# Nanobody substitutions against UPF0147 protein DRN49_00640

The target was the archaeal UPF0147 protein DRN49_00640.

Target sequence: MVEDLSPARGSSLEESSSQSWEEKRDKAVQILEAVANDVGTPRNIRRAAKAAADELFNEKYTPAVRAANAIEMIEEIINDPNMPVFTRTQLWMAISILETIRSMPT

Starting nanobody, numbered sequentially along the chain: QVQLVESGGGLVQAGGSLRLSCAASGNLGDIRLTGWYRQTPGSQRELVATILLARDSDAGNTNYVDSVKGRFTISGDNAKNTVYLQMSSLKPEDTAVYYCNLRMIPERTGEIYRYWGQGTQVTVSS

Predicted complex (target, then binder):
Amino acid sequence: MVEDLSPARGSSLEESSSQSWEEKRDKAVQILEAVANDVGTPRNIRRAAKAAADELFNEKYTPAVRAANAIEMIEEIINDPNMPVFTRTQLWMAISILETIRSMPT
Amino acid sequence: QVQLVESGGGLVQAGGSLRLSCAASGNLGDIRLTGWYRQTPGSQRELVATILLARDSDAGNTNYVDSVKGRFTISGDNAKNTVYLQMSSLKPEDTAVYYCNLRMIPERTGEIYRYWGQGTQVTVSS
């Protein structure tokens, strides 16, 4: 347990700095699940988004490896010509978040 | 093809500020992910910040690594094809060569293209 750090502000302990990747994970998952659940999005893209979101919870790998795997899944379909512009933007937003997780020390 | 040129590095005292620029020449895709990275001798290149820019919008989605959050700001200027890194409250630990990286898809059906600049030195003295 990490209870040694107290910020000077006197607010809650949500500022436990080592856990910020989980907040980033949840943001990325929210985007990916929105894509996966949008019936207007082609099926292959929805499946890739769901797989990438699921990978971020794969406890057999470190967070950095999970992020790398998820990025790879997204990159396999990111250039699909049938992808709506809005969906491509969402997937790039997910990648940009995942890059900060991928770059964590392992 | 796209070329990236970084500028704005230099020598600055701790607590000071610098603004780095990454100017892109060439045809950019509709959606571009630009990242600033830094490297010290003997270490691997590390991510600092990213900005995702869409065509016709300077408002981009930004992300930062924890070590620079609150001190550095990444922003874009689509009219100039330029991405900036405003660095404040600089520390000796920020001393590094700073590189910009661009990822994009030039067409809807193409490969993801990746480009690096040649880097700009930032030196923060105590």
């Amino acid at each position: 347990m990490v209870e040694d750090l107290s910020p000077a502000r006197g607010s809650s302990l949500e500022e436990s700095s080592s856990q910020s990747w989980e907040e980033k994970r949840d943001k990325a998952v929210q985007i990916l699940e929105a894509v996966a659940n949008d019936v207007g999005t082609p099926r292959n893209i929805r499946r890739a988004a769901k797989a990438a979101a699921d990978e971020l919870f794969n406890e057999k790998y470190t967070p950095a490896v999970r992020a790398a795997n998820a990025i790879e899944m997204i990159e396999e379909i990111i250039n699909d010509p049938n992808m709506p512009v809005f969906t491509r933007t969402q997937l790039w937003m997910a990648i940009s978040i995942l890059e900060t997780i991928r770059s964590m020390p392992t | 093809q796209v070329q990236l040129v970084e500028s704005g590095g230099g020598l600055v005292q701790a607590g000071g500020s610098l603004r780095l620029s990454c100017a892109a020449s060439g045809n950019l895709g509709d959606i571009r992910l630009t990242g600033w990275y830094r490297q010290t001798p003997g270490s691997q290149r590390e991510l600092v910040a990213t900005i995702l820019l869409a065509r016709d919008s300077d408002a981009g989605n930004t992300n930062y690594v924890d070590s620079v959050k609150g001190r550095f700001t990444i922003s874009g200027d689509n009219a100039k094809n330029t991405v900036y890194l405003q660095m404040s409250s600089l520390k000796p630990e920020d001393t590094a060569v700073y590189y910009c990286n661009l990822r994009m898809i030039p067409e809807r059906t193409g490969e993801i293209y990746r480009y690096w600049g040649q880097g700009t030195q930032v030196t923060v003295s105590s």

All structures and binding effects described here were computed, not measured.

## CDR1 and CDR3 around target W92

The first design combined I31Q in CDR1 with I105V in CDR3. I31 had rested against target R88, T89 and W92, and I105 against target I78, N79 and W92. With these substitutions, the nanobody was predicted to bind far more strongly, and it became the best design so far. Q31 kept the packing and added hydrogen bonds to target T89, W92 and the V85 backbone, while V105 gave up only W92. Elsewhere, framework Y37 gained a hydrogen bond to target E99. Glutamine plausibly satisfied polar groups that isoleucine could only cover, though neither substitution was tested alone.

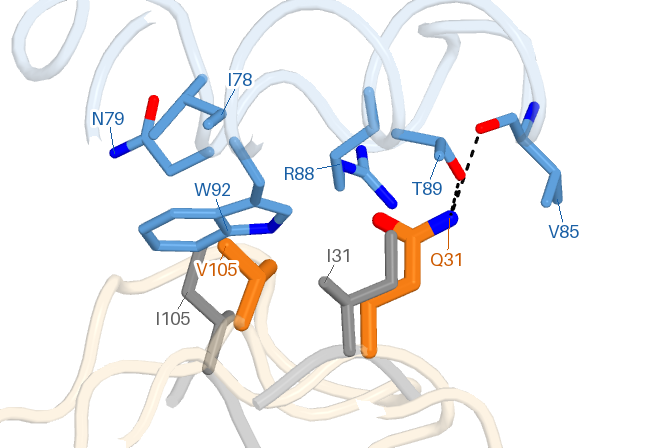
I31Q and I105V, with old side chains in gray, new ones in orange, and target I78, N79, V85, R88, T89 and W92 in blue. These views use one predicted model apiece and draw its polar contacts as dashes; a bond that most other predictions lack is treated as absent in the text.

Next came M104Q and the reversion V105I. M104 had only grazed target W92, and V105 had lain against target I78 and N79. The prediction classed this mutant as strongly affinity-reducing, and it was dropped. I105 regained target W92 and Q104 made no lasting contact, while binder Q31 lost target V85 and R88, and binder L33 lost target I95. The CDR3 changes may have unsettled CDR1.

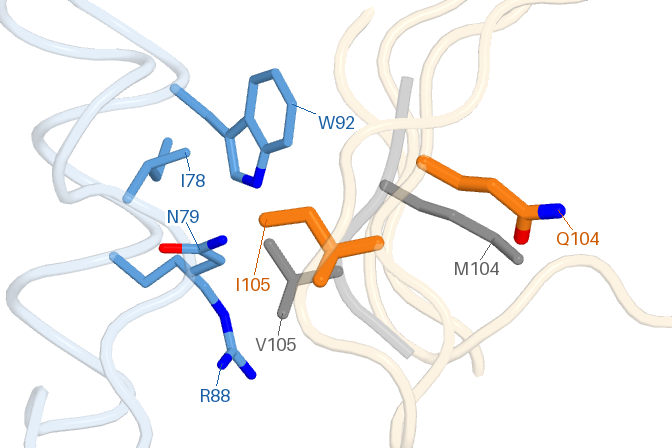
V105I and M104Q beside target I78, N79, R88 and W92.

G29A and R32Y replaced CDR1 residues that had no stable contact with the target. Judging by the model, they probably left the nanobody binding about as tightly, and they were not kept. Neither new side chain engaged the target. Binder Q31 again lost target V85 and R88, so those losses alone seemed insufficient to explain the previous result.

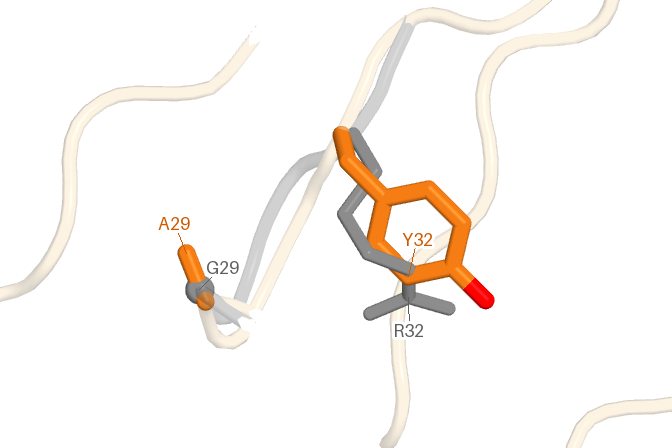
G29A and R32Y, with no target residue near enough to draw.

## CDR2 and CDR3 along the target helices

T50Q and R103A altered two polar contacts. T50 in CDR2 had hydrogen-bonded to target S96, and R103 in CDR3 had formed salt bridges with target E75 and E99 while leaning on W92, close to the like-charged target R102. Edited this way, the nanobody was expected to bind far less strongly, and the design was discarded. It could not be placed reliably on the target. Losing a positive charge between two carboxylates was a likely cause, though the longer Q50 may have contributed.

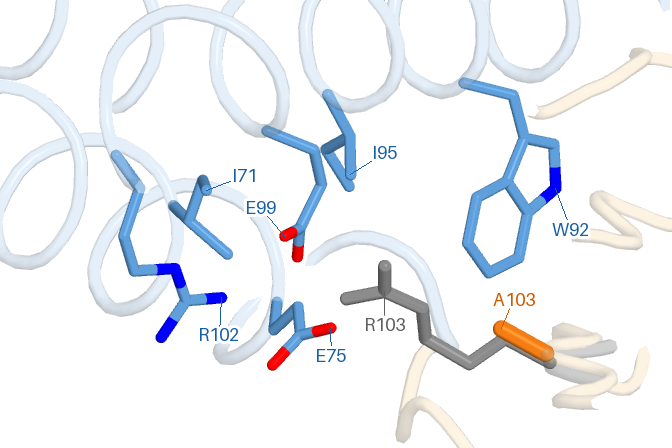
R103A laid onto the earlier pose, near target E75, W92, E99 and R102.

The following design paired D30N with I112R. D30 had brushed target V85, and I112 had packed against target E75 and I78. This mutant was computed to be affinity-reducing and was set aside. Neither new residue held a contact, so arginine found no salt bridge despite the nearby glutamate. Binder T50 and N63 also lost their hydrogen bonds to target S96, suggesting that the interface had shifted.

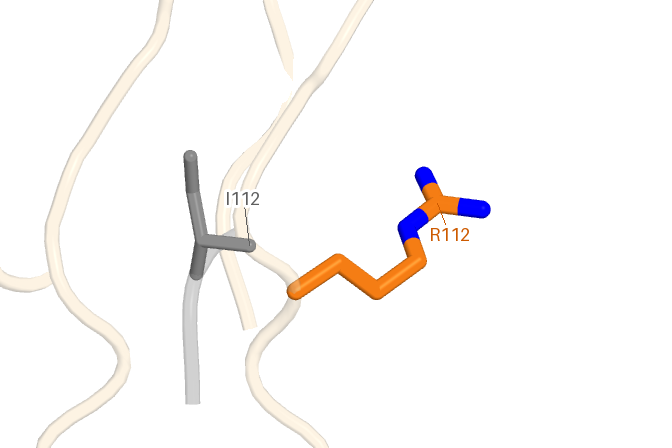
I112R, with the old binder laid onto the new pose and no target residue close enough to draw.

L52Y and R103Y put tyrosines in place of the leucine touching target W92 and M93 and the arginine bridging target E75 and E99. The pair probably left binding far weaker, according to the prediction, and was not retained. No trustworthy pose emerged. Tyrosine could not replace the charge at 103 and may have been too bulky at 52.

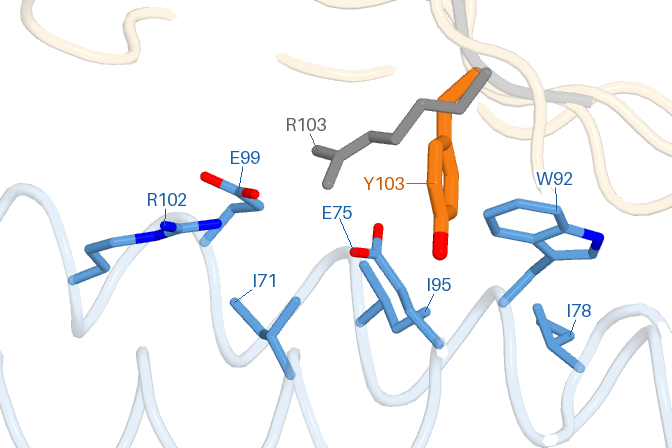
R103Y laid onto the earlier pose, among target E75, I78, W92, I95 and E99.

T50I, L52G and V105A came together. T50 had bonded to target S96, L52 had touched target W92 and M93, and V105 had met target I78 and N79. With all three, predicted binding was far weaker, and the best design so far stood. The binding geometry was uncertain, but removing a hydroxyl and trimming two nonpolar side chains could have cost both hydrogen bonding and packing.

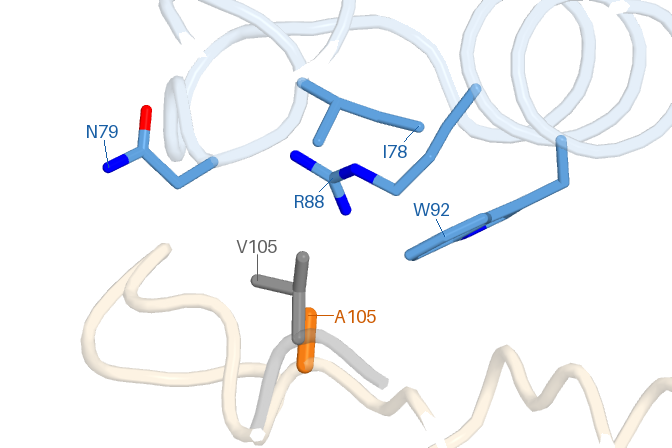
V105A laid onto the earlier pose, facing target I78, N79, R88 and W92.

Another design carried T50G, I112Y and R114Y. Besides the T50 bond to target S96, this involved the packing of I112 against target E75 and I78 and the salt bridge from R114 to E75. Its computed classification was strongly affinity-reducing, and it went no further. Without a dependable model of the complex, the lost hydroxyl, lost charge and added aromatic bulk all remained possible causes.

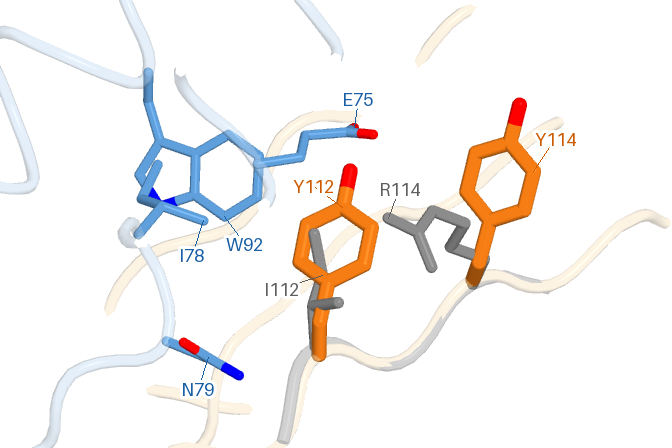
I112Y and R114Y laid onto the earlier pose, by target E75, I78, N79 and W92.

## CDR3 at target E75 and E99

P106S, I112L and R114K all lay in CDR3. P106 had made no persistent contact, I112 had touched target E75 and I78, and R114 had paired with E75. In the model, these substitutions probably tightened binding, and this became the best design so far. L112 kept both contacts and also reached target W92, K114 preserved the salt bridge, and S106 stayed unengaged. Leucine's different branching may have fitted the surface better, although its effect was not isolated.

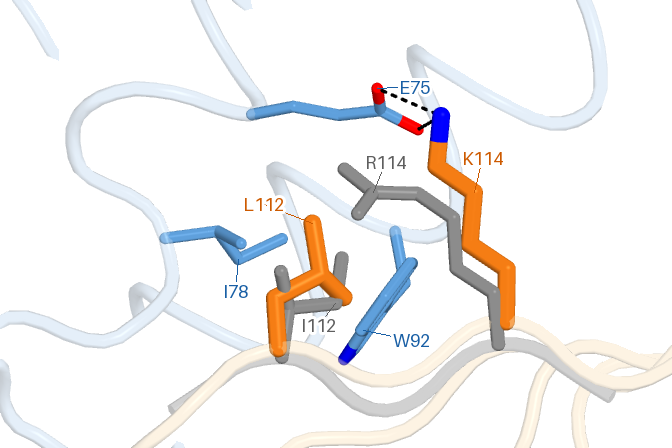
I112L and R114K with target E75, I78 and W92.

On that background, R103K and M104Q changed the arginine spanning target E75 and E99 and the methionine skimming target W92. So edited, the nanobody was predicted to bind about as strongly, and neither substitution was adopted. K103 retained target W92 and the E99 salt bridge but not E75, and binder Y37 lost its bond to E99. Q104 still only skimmed W92. Lysine apparently supplied enough of what arginine had offered, a positive charge on a long aliphatic stem.

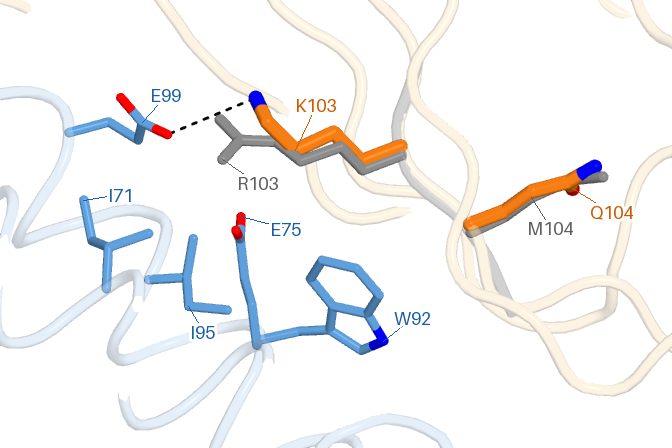
R103K and M104Q near target E75, W92, I95 and E99.

R103S and K114P replaced both binder residues that paired with target E75, the first of which also paired with E99. The mutant fell in the strongly affinity-reducing class of predictions and was rejected. It had no well-defined pose. Leaving the glutamates without these partners was a plausible cause, and proline may also have distorted the loop.

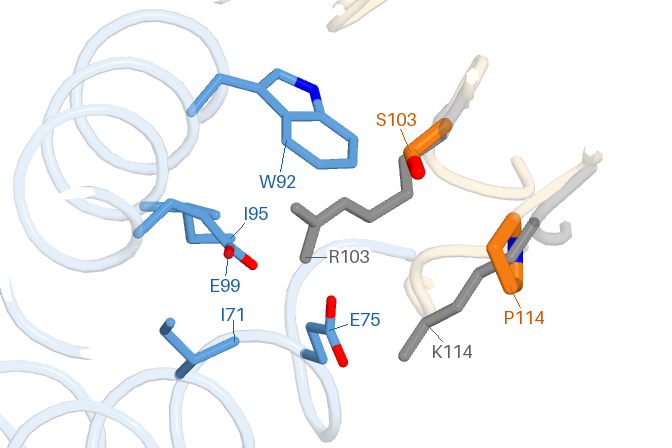
R103S and K114P laid onto the earlier pose, near target E75, W92 and E99.

## The surface around target T89 and I78

T34V in CDR1 and A54I in CDR2 changed residues that had made no sustained contact. They probably left the modelled nanobody binding more tightly, and both were carried forward in the best design so far. V34 still made no steady contact, and I54 just brushed target T89. Binder Q31 exchanged its hydrogen bond to target W92 for one to the T89 backbone, and binder V105 reached target R88. These small changes did not clearly explain the gain, which may have come from how the loops sat.

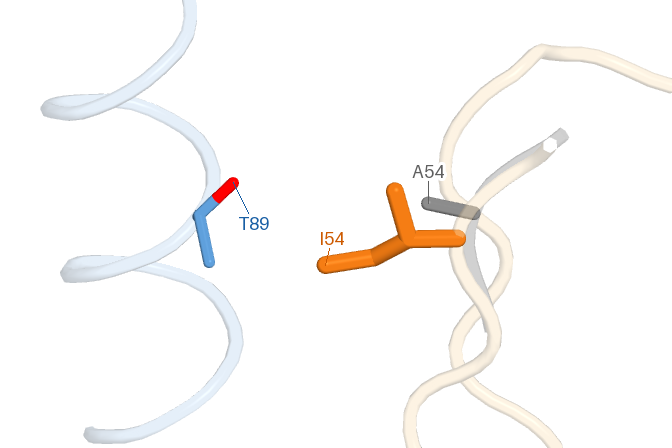
A54I beside target T89.

I54L and L112S followed. I54 had lightly touched target T89, and L112 had nestled against target E75, I78 and W92. With this pair, binding was expected to be about as strong, and the best design so far was unchanged. L54 packed against T89, whereas S112 only grazed target I78 and N79. Either a gain offset a loss, or the packing at 112 mattered less than it appeared to.

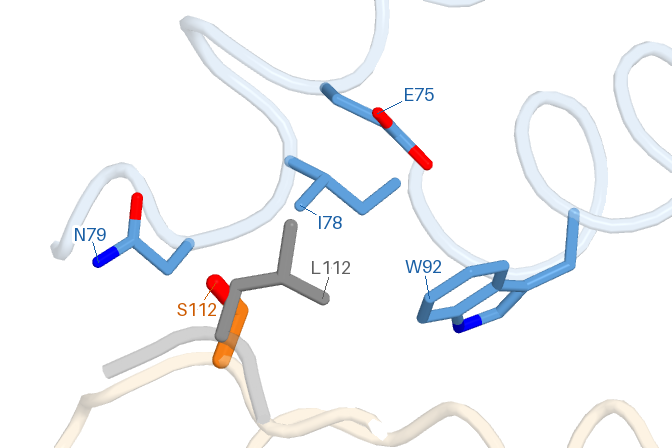
L112S with target E75, I78, N79 and W92.

I54S and V105I replaced the same isoleucine near target T89 and the valine against target I78, N79 and R88. The mutant was predicted to be roughly affinity-neutral and was not taken up. S54 had no regular contact, and I105 added target W92. Binder Q31 regained its bond to W92 but lost its bonds to the target backbone and its packing on T89. Since V105I and M104Q had now each been tolerated in other company, their earlier joint penalty seemed to depend on context.

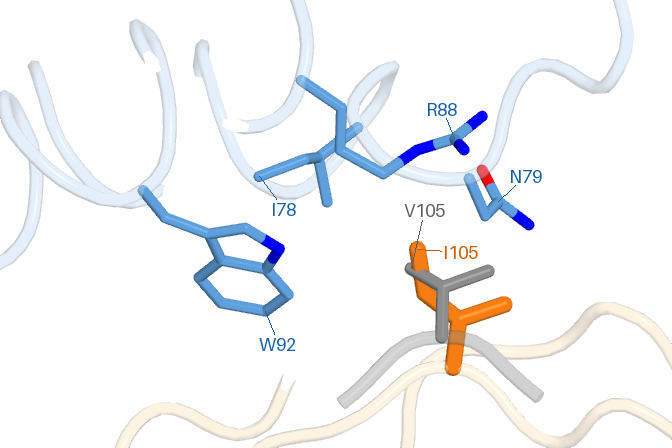
V105I among target I78, N79, R88 and W92.

## Target W92 and its flanks

L33I and R103L acted around target W92. L33 had packed against target W92, I95 and S96, while R103 had touched W92 and bridged the two glutamates. The pair probably loosened binding greatly, by the prediction, and was abandoned. No reliable complex was obtained. A nonpolar side chain seemed a poor replacement for the charge at 103, though branching nearer the backbone at 33 could also have hurt.

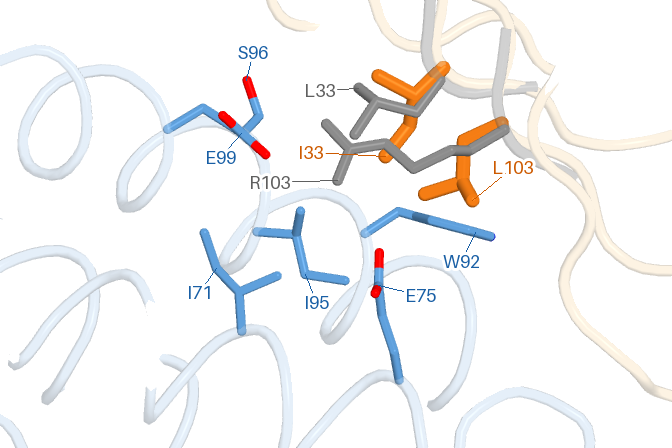
L33I and R103L laid onto the earlier pose, with target E75, W92, I95, S96 and E99.

R103H, L112S and K114N changed three residues that had met target E75 and, between them, target I78, W92 and E99. Given these substitutions, the nanobody was computed to bind far less strongly, and none was kept. Its position on the target was unresolved. Because L112S had been tolerated alongside I54L, suspicion fell on the lost charges, histidine being mostly neutral at physiological pH.

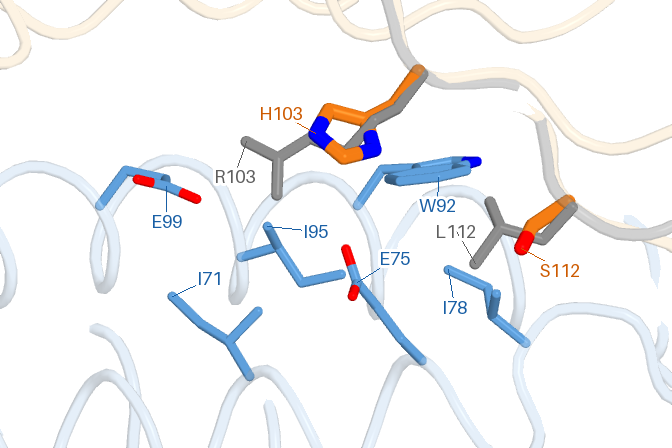
R103H and L112S laid onto the earlier pose, by target E75, I78, W92 and E99.

I54T and V105H again replaced the residue grazing target T89 and the one against target I78, N79 and R88. This mutant's predicted class was affinity-reducing, and it was passed over. T54 held no contact, and H105 kept N79 and R88 but lost I78. As serine had been tolerated at 54, the likelier problem was a polar ring fitting poorly against the target's isoleucine.

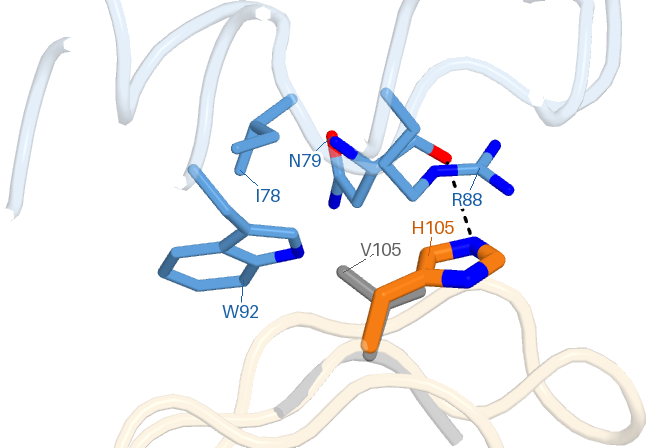
V105H with target I78, N79, R88 and W92.

## The interface as a whole

The best design overall carried I31Q, T34V, A54I, I105V, P106S, I112L and R114K. It was predicted to bind far more strongly than the starting nanobody, with a confidently modelled interface.

Final sequence: QVQLVESGGGLVQAGGSLRLSCAASGNLGDQRLVGWYRQTPGSQRELVATILLIRDSDAGNTNYVDSVKGRFTISGDNAKNTVYLQMSSLKPEDTAVYYCNLRMVSERTGELYKYWGQGTQVTVSS

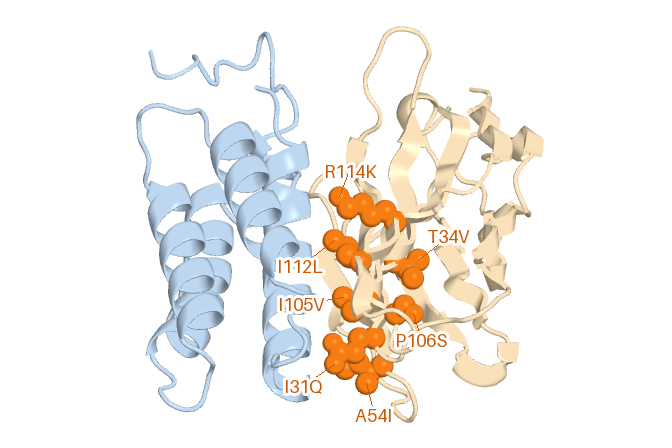
The final complex, with the target in pale blue, the binder in pale orange, and side chains that differ from the start as orange spheres.

The predictions favored a binder that surrounded target W92 with aliphatic packing from L33, L52, L112 and the stem of R103, and paired the polar groups nearby. Binder Q31 bonded to target T89 and the V85 backbone, and binder T50 and N63 to target S96. In the framework, Y37 and L47 met target E99, and D66 paired with target K24.

They also favored arginine or lysine at binder positions 103 and 114, facing the acidic patch of target E75 and E99, and valine at 105 against target I78, with isoleucine acceptable in some contexts. Binder positions 29, 32 and 54 appeared more permissive.

The clearest thing to avoid was an uncharged residue at 103, since every such design had far weaker predicted binding, though each also carried other substitutions. With the same caveat, the predictions disfavored replacing T50 or L52, removing the charge at 114, and placing histidine at 105 or arginine or tyrosine at 112.